The binder covers a patch of Rot, an HTH-type transcriptional regulator from Staphylococcus aureus, where helices and loops present several glutamates, a lysine and some hydrophobic side chains. All structures and binding changes here are computed, not measured.

Target sequence: MHKLAHTSFGIVGMFVNTCMVAKYVIINWEMFSMKKVNNDTVFGILQLETLLGDINSIFSEIESEYKMSREEILILLTLWQKGSMTLKEMDRFVEVKPYKRTRTYNNLVELEWIYKERPVDDERTVIIHFNEKLQQEKVELLNFISDAIASRATAMQNSLNAIIAV

Starting binder, 91 residues: MYQEVAREYRRARRRLVAKIAELEARVAASGSEEDRARLEAVREALEVLDEKMDEILRHYRANGGDSDNPEVVEARRQLRATIAEVRELLS

Computed backbone of the complex, before any changes:
Amino acid sequence: MHKLAHTSFGIVGMFVNTCMVAKYVIINWEMFSMKKVNNDTVFGILQLETLLGDINSIFSEIESEYKMSREEILILLTLWQKGSMTLKEMDRFVEVKPYKRTRTYNNLVELEWIYKERPVDDERTVIIHFNEKLQQEKVELLNFISDAIASRATAMQNSLNAIIAV
Amino acid sequence: MYQEVAREYRRARRRLVAKIAELEARVAASGSEEDRARLEAVREALEVLDEKMDEILRHYRANGGDSDNPEVVEARRQLRATIAEVRELLS
């Protein structure tokens, strides 16, 4: 069994490499364990909630300024990233609960952000398009979002640093 | 058009929010009674502006997006009057 001779040499080399990887993992595990269960660790874990709060406050600011729901904002952003698509295709990117799905898209139409198309050869399909007349409003919204992110960037960076150190 | 009114509203709202932030910093630094009174007035103006915009949305949606409906027209007029008052307040 010539494979055994190769396996024996490979086994020793593999065993040495495995031992070095295992030693590295054990050393890092011990450093992690020495760090746990102190007030700094608890603070770092609680920073998950702080970071989530900052993210939620960005969306809340957009919702207040533009009088749009988070789902409506995400639908617009998805249209701008991926282009026009069917309502069914959009369901893959933005989850809207069934009981408010029709109202959500109708709100966007009524606010003039999007328009609907029904293909001549498939009346059951609804394609949504961004209303290109609102190109300036699109740029303004994207700048507003960027500013909202920028105003929280240092706080979010600090929160993330504390979380990672856990 | 809804978006034209919405753009006017957003412009005025951003000015109020920026002034609030400025006055909050001044009040924190000095605590002057004048700056506190101005801060309260600007905060109240923001509440009124938001109420007027909510009224436009309510009438617009209730009337199928008809921007020529008399209730929408009157709500739009009131918002623009409020925006003019905001400009005076911030001048």

On the binder's first helix, Y2 and Q3 meet target L111 and E112, R7 pairs with target E137, and R10, R13 and R14 gather around target E65. Binder Y9 joins M53, D54 and L57 of the second helix around target K67. This design is the first incumbent, and mutations carry forward only when a variant beats the incumbent.

## Variant 1

Is T to V at position 82 harmful or helpful?

Prediction: Neither, apparently, so the incumbent stays. Neither side chain makes steady contact with the target from this third-helix site, and the contact shifts elsewhere bring no net benefit.

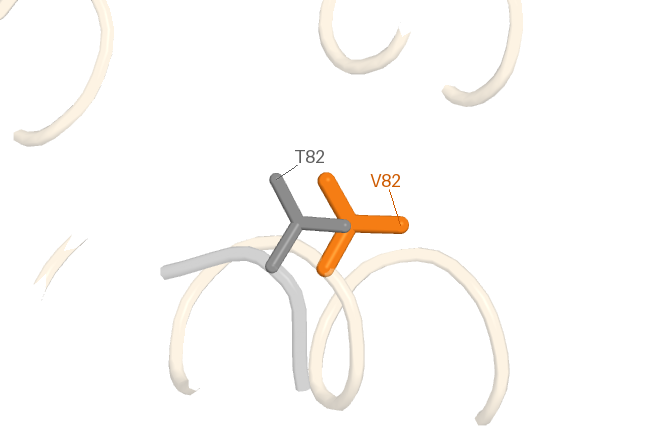
T to V at position 82, old side chain gray and new orange; target residues, otherwise blue, are too distant to appear. The close-ups each come from a single predicted structure, whose polar contacts are dashed; the text goes by what most predictions agree on, which may be fewer bonds.

## Variant 2

Does Y to F at position 9 make binding worse than the incumbent's?

Prediction: No, it is far better, and this variant takes over. Both rings rest against target K67, but binder D50 now gains a salt bridge to that lysine, while binder M1 and Q3 lose some packing. Removing the hydroxyl may let the lysine settle better between nonpolar and acidic neighbours.

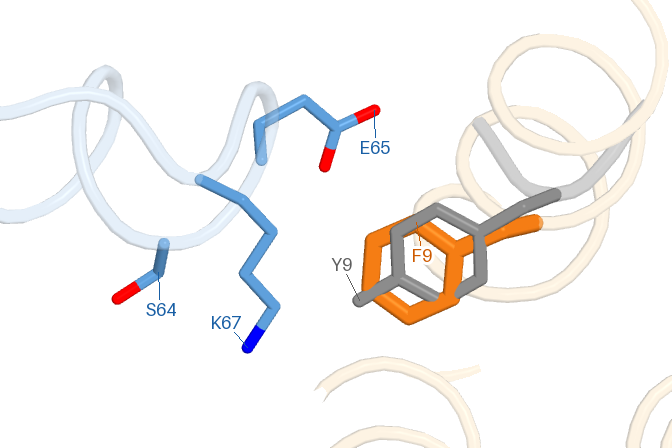
Y to F at position 9, with target S64, E65 and K67.

## Variant 3

Which way does affinity shift with Y to L at position 2, Q to E at 3, F to Y at 9 and D to E at 50?

Prediction: Downward; affinity likely drops. Binder E3 loses glutamine's hydrogen bond to the target L111 backbone and sits near the like-charged target E137. Binder E50 only grazes target K67, giving up the salt bridge, though Y9 gains a hydrogen bond to the target S64 backbone. No single mutation can be blamed.

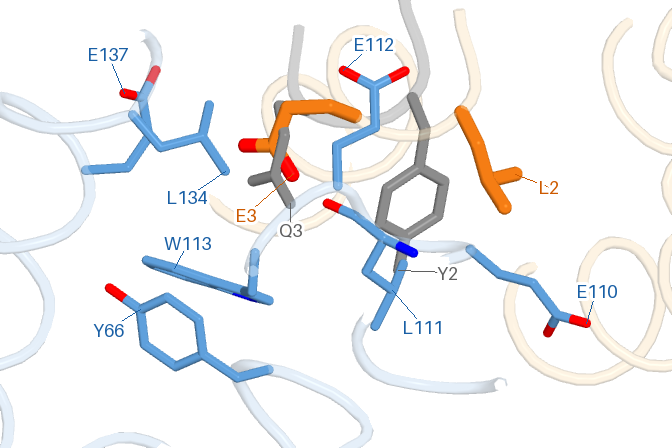
Q to E at position 3 and Y to L at 2, with target E110, L111, E112, L134 and E137.

## Variant 4

Does Q to M at position 3 hurt or help?

Prediction: Neither, apparently, and Q3 stays. Methionine cannot donate the hydrogen bond to the target L111 backbone, but it lies against target L134 and E137. That packing, with a new salt bridge from binder R61 to target E110, may compensate.

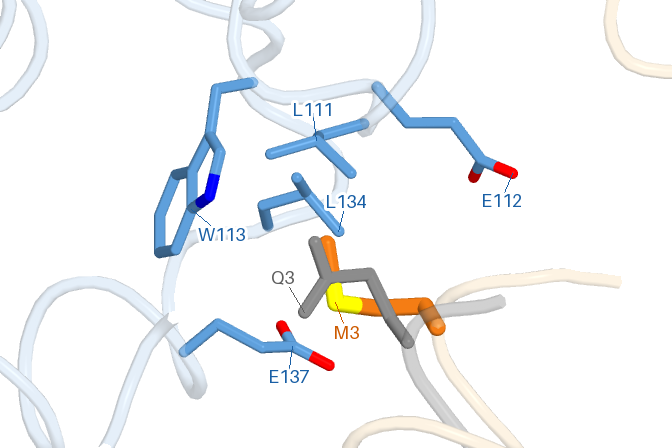
Q to M at position 3, with target L111, L134 and E137.

## Variant 5

Is binding worse with Y to L at position 2, Q to L at 3, F to R at 9 and R to H at 10?

Prediction: Yes, far worse, and the binder cannot be placed reliably. The replaced residues touch target L111, L134, K67, E65 and Y66 in the incumbent. Arginine beside target K67 could be repelled, but its effect is not isolated.

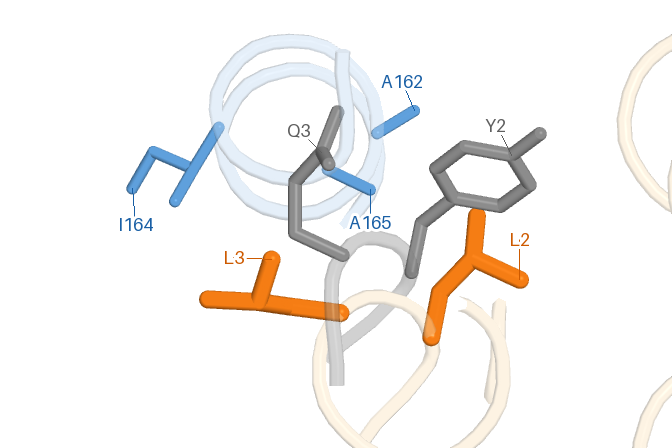
Q to L at position 3 and Y to L at 2, the old binder overlaid on the new pose, with target A162, I164 and A165.

## Variant 6

Where does affinity go with Q to E at position 3, F to Y at 9, and E to R at both 47 and 88?

Prediction: Sharply downward, with no dependable pose. Binder positions 47 and 88 lack steady target contact in the incumbent. Restoring tyrosine beside target K67 and placing an acid near target E137 are plausible, unproven causes.

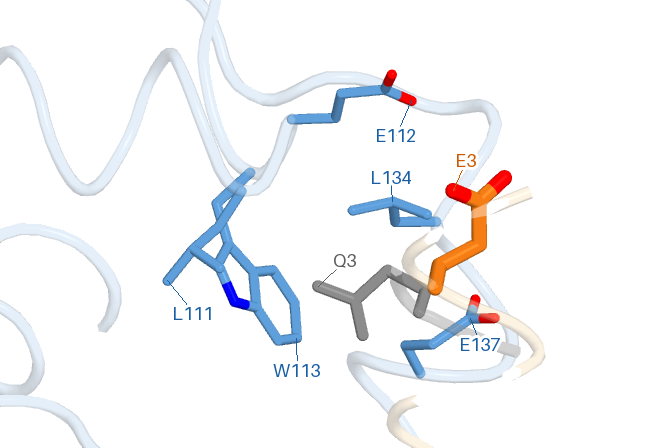
Q to E at position 3, with target L111, L134 and E137.

## Variant 7

Is Y to F at position 2 harmful or helpful?

Prediction: Apparently neither, so Y2 remains. Either ring lies against target L111, suggesting that the hydroxyl is dispensable. Binder R7 gains a salt bridge to target E140, and binder R14 switches its bridge from target E65 to D147.

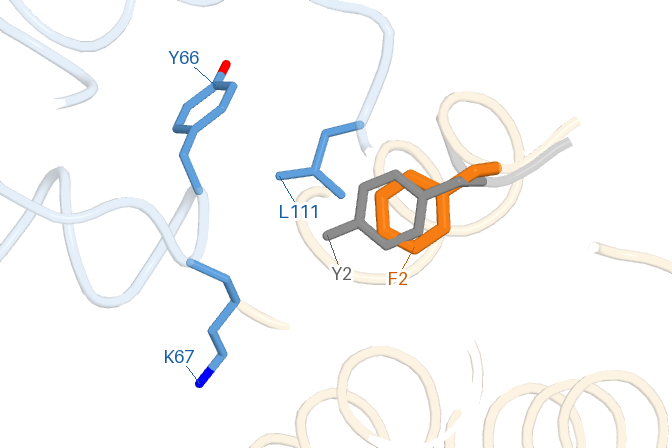
Y to F at position 2, with target Y66, K67 and L111.

## Variant 8

Does the variant with D to W at position 50 bind worse than the incumbent?

Prediction: Yes, far worse, and its placement becomes uncertain. Tryptophan cannot replace aspartate's salt bridge to target K67, and its bulk may also crowd the site.

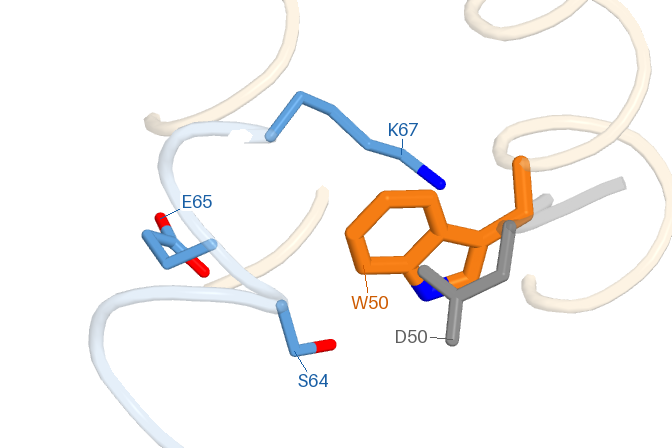
D to W at position 50, with target S64, E65 and K67.

## Variant 9

In which direction does Y to K at position 60 move affinity?

Prediction: Upward; affinity likely rises, making this the incumbent. Lysine gives up tyrosine's hydrogen bond to the target E110 backbone and its contact with L111, resting against E110 instead. Binder R61 gains a salt bridge to target E110, and binder Y2 gains packing and a backbone hydrogen bond with target E112. Positive charge may suit this acidic patch, though the benefit could be indirect.

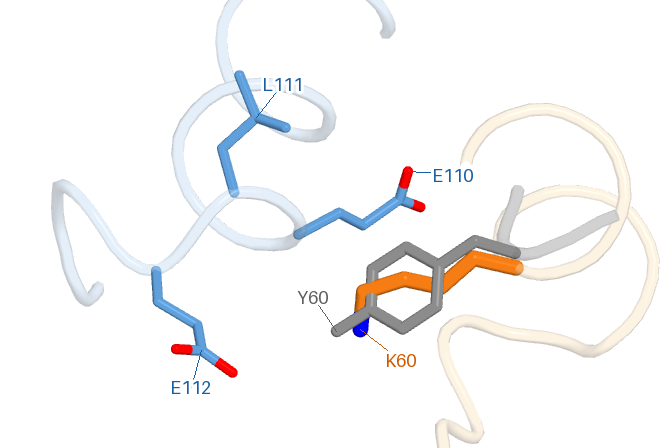
Y to K at position 60, with target E110, L111 and E112.

## Variant 10

Does Q to L at position 3 help or harm?

Prediction: It apparently does great harm. Leucine touches target E112 and L134 but loses the hydrogen bond to L111, and binder Y2 lets go of target E112. Binder K60 gains polar contacts to no avail. Methionine loses the same L111 bond harmlessly in an earlier incumbent, so leucine's branched shape or the changed surroundings may matter.

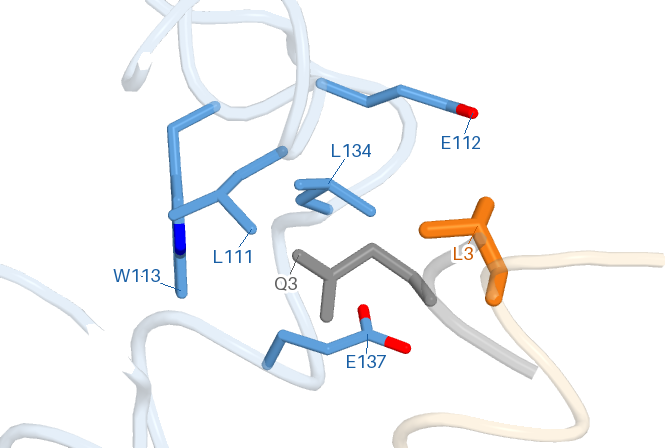
Q to L at position 3, with target L111, E112 and L134.

## Variant 11

Is binding worse with Q to M at position 3, E to D at 55, K to Y at 60 and T to V at 82?

Prediction: Yes, it is worse. Binder M3 meets target W113 and L134 without bonding to L111, and binder Y2 loses target E112. Binder Y60 regains its bond to the target E110 backbone, while positions 55 and 82 stay off the interface. The individual effects cannot be separated.

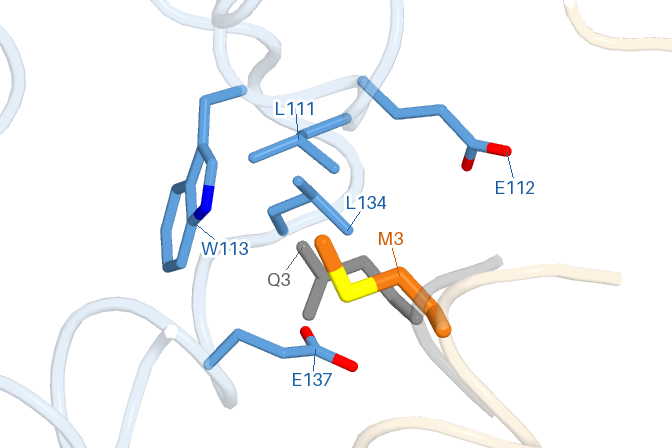
Q to M at position 3, with target L111, W113 and L134.

## Variant 12

Which way does V to I at position 86 shift affinity?

Prediction: Neither way; affinity is likely unchanged, and V86 stays. Both residues sit on the third helix without lasting target contact, although binder M1 and Q3 pick up contacts with target E112.

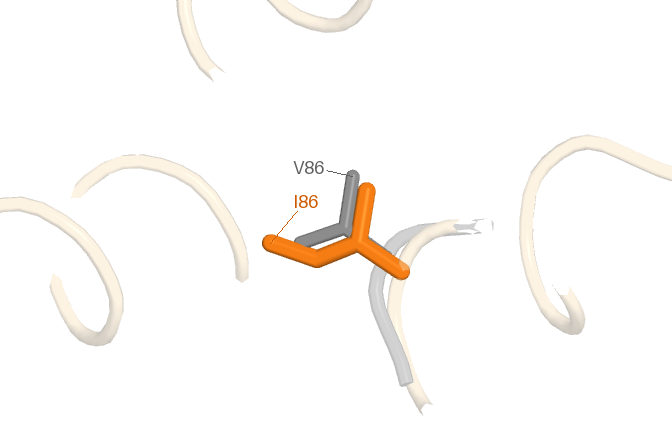
V to I at position 86, with no target residue near enough to draw.

## Variant 13

Is it harmful or helpful to combine M to G at position 1, Q to M at 3, I to V at 56 and G to A at 65?

Prediction: Very harmful, apparently. Binder G1 loses methionine's packing against target L134, M3 lacks the bond to target L111, and Y2 separates from target E112. Binder positions 56 and 65 make no steady contact. A loosened N-terminal end may explain the loss, without singling out one mutation.

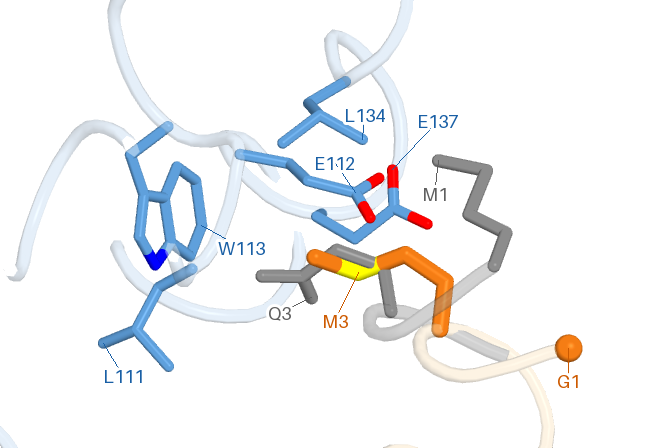
Q to M at position 3 and M to G at 1, with target L111, E112, L134 and E137.

## Variant 14

Does binding suffer with Y to L at position 2, F to Y at 9, S to D at 67 and L to F at 79?

Prediction: Yes, severely, and no trustworthy pose emerges. In the incumbent, Y2 engages target L111 and E112 and F9 engages target K67, whereas binder positions 67 and 79 lie off the interface. The aromatic replacements are natural suspects, but remain untested apart from the others here.

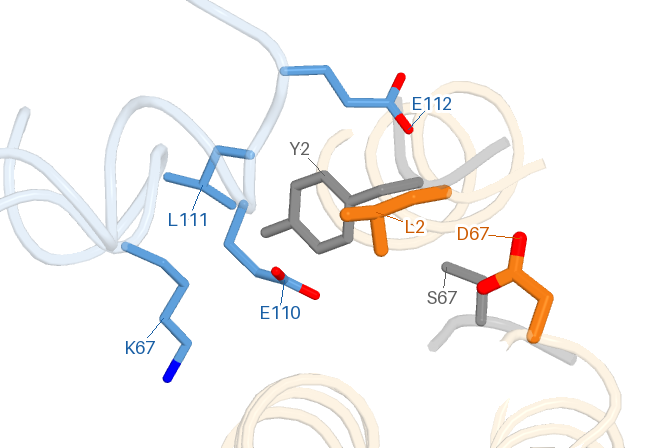
Y to L at position 2 and S to D at 67, with target K67, E110, L111 and E112.

## Variant 15

Where does R to H at position 14 send affinity?

Prediction: Downward; affinity likely falls. Arginine forms a salt bridge with target E65, which histidine scarcely reaches. Being shorter and mostly uncharged probably makes histidine a poorer partner.

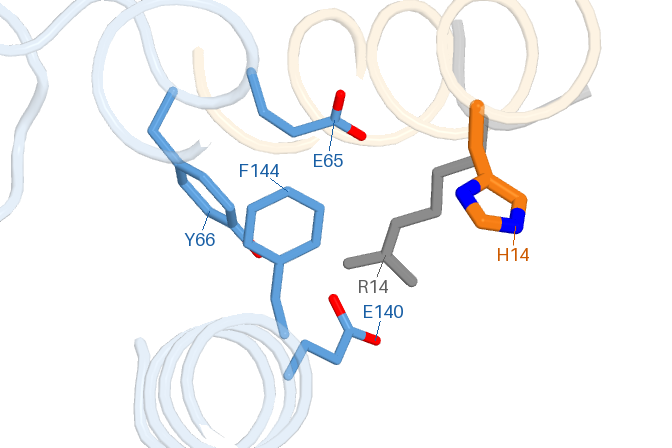
R to H at position 14, with target E65, Y66, E140 and F144.

## Variant 16

Do Y to L at position 2, Q to E at 3, F to Y at 9 and D to R at 54 together hurt or help?

Prediction: They apparently hurt badly, leaving the pose unresolved. Binder D54 pairs with target K67 in the incumbent, so arginine could turn attraction into repulsion. The other mutations also alter interface residues and may share responsibility.

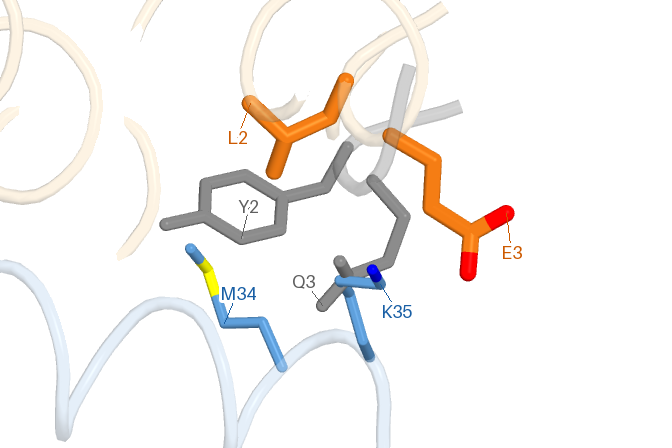
Q to E at position 3 and Y to L at 2, the old binder overlaid on the new pose, with target M34 and K35.

## Variant 17

Is the variant with R to H at position 13 a worse binder than the incumbent?

Prediction: Yes, it is worse. Histidine touches and hydrogen-bonds to target E65, but loses arginine's salt bridge there and its packing against target S64. Charge and reach again seem to matter, despite new hydrogen bonds elsewhere.

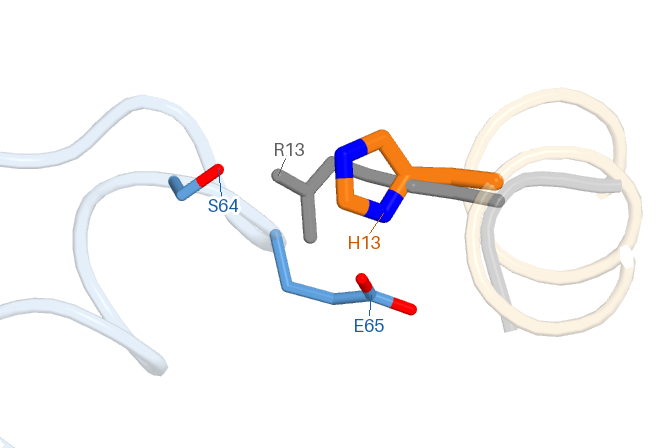
R to H at position 13, with target S64 and E65.

## Variant 18

Which way does affinity move with H to L at position 59, K to Y at 60, G to A at 65 and N to H at 69?

Prediction: Upward; affinity likely rises, and all four mutations are kept. Binder Y60 both rests against target E110 and hydrogen-bonds to its backbone, while binder A65 just brushes it. Binder L59 and H69 make no steady contact. Since lysine beats tyrosine in variant 9, the accompanying mutations probably matter, though the contacts do not show how.

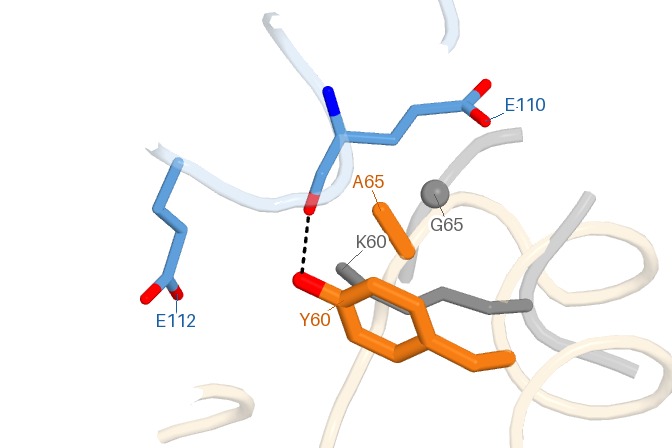
K to Y at position 60 and G to A at 65, with target E110 and E112.

## What the target wants

Variant 18 is the best design, predicted to bind far better than the start. It carries Y to F at position 9, H to L at 59, G to A at 65 and N to H at 69.

Final sequence: MYQEVAREFRRARRRLVAKIAELEARVAASGSEEDRARLEAVREALEVLDEKMDEILRLYRANGADSDHPEVVEARRQLRATIAEVRELLS

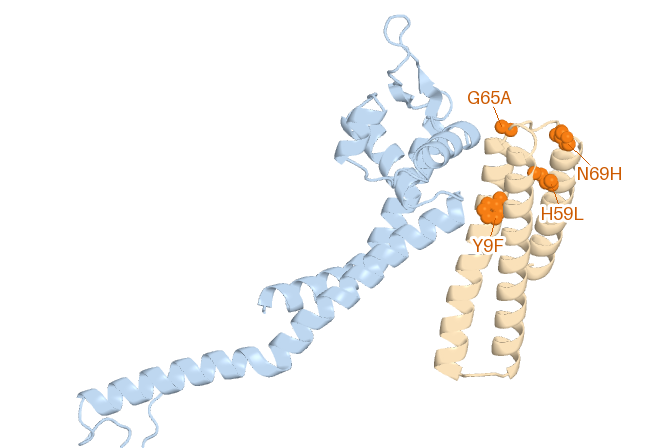
The final complex, target pale blue and binder pale orange, with side chains that differ from the start as orange spheres.

The predictions favor surrounding target K67 with nonpolar binder residues F9, M53 and L57 and the acids D50 and D54. Target E65 calls for long, positive side chains, with arginine preferred to histidine at binder positions 13 and 14. Binder R10 packs alongside, and R7 pairs with target E137.

Near target L111, the predictions favor an aromatic ring at binder position 2 and glutamine at 3, where methionine is tolerated as a lone mutation. Target E110 takes binder R61 and either lysine or tyrosine at 60, depending on the surrounding sequence. The predictions argue against tyrosine at binder position 9, leucine at 3 and tryptophan at 50 and, less directly, against placing like charges beside target K67 or E137.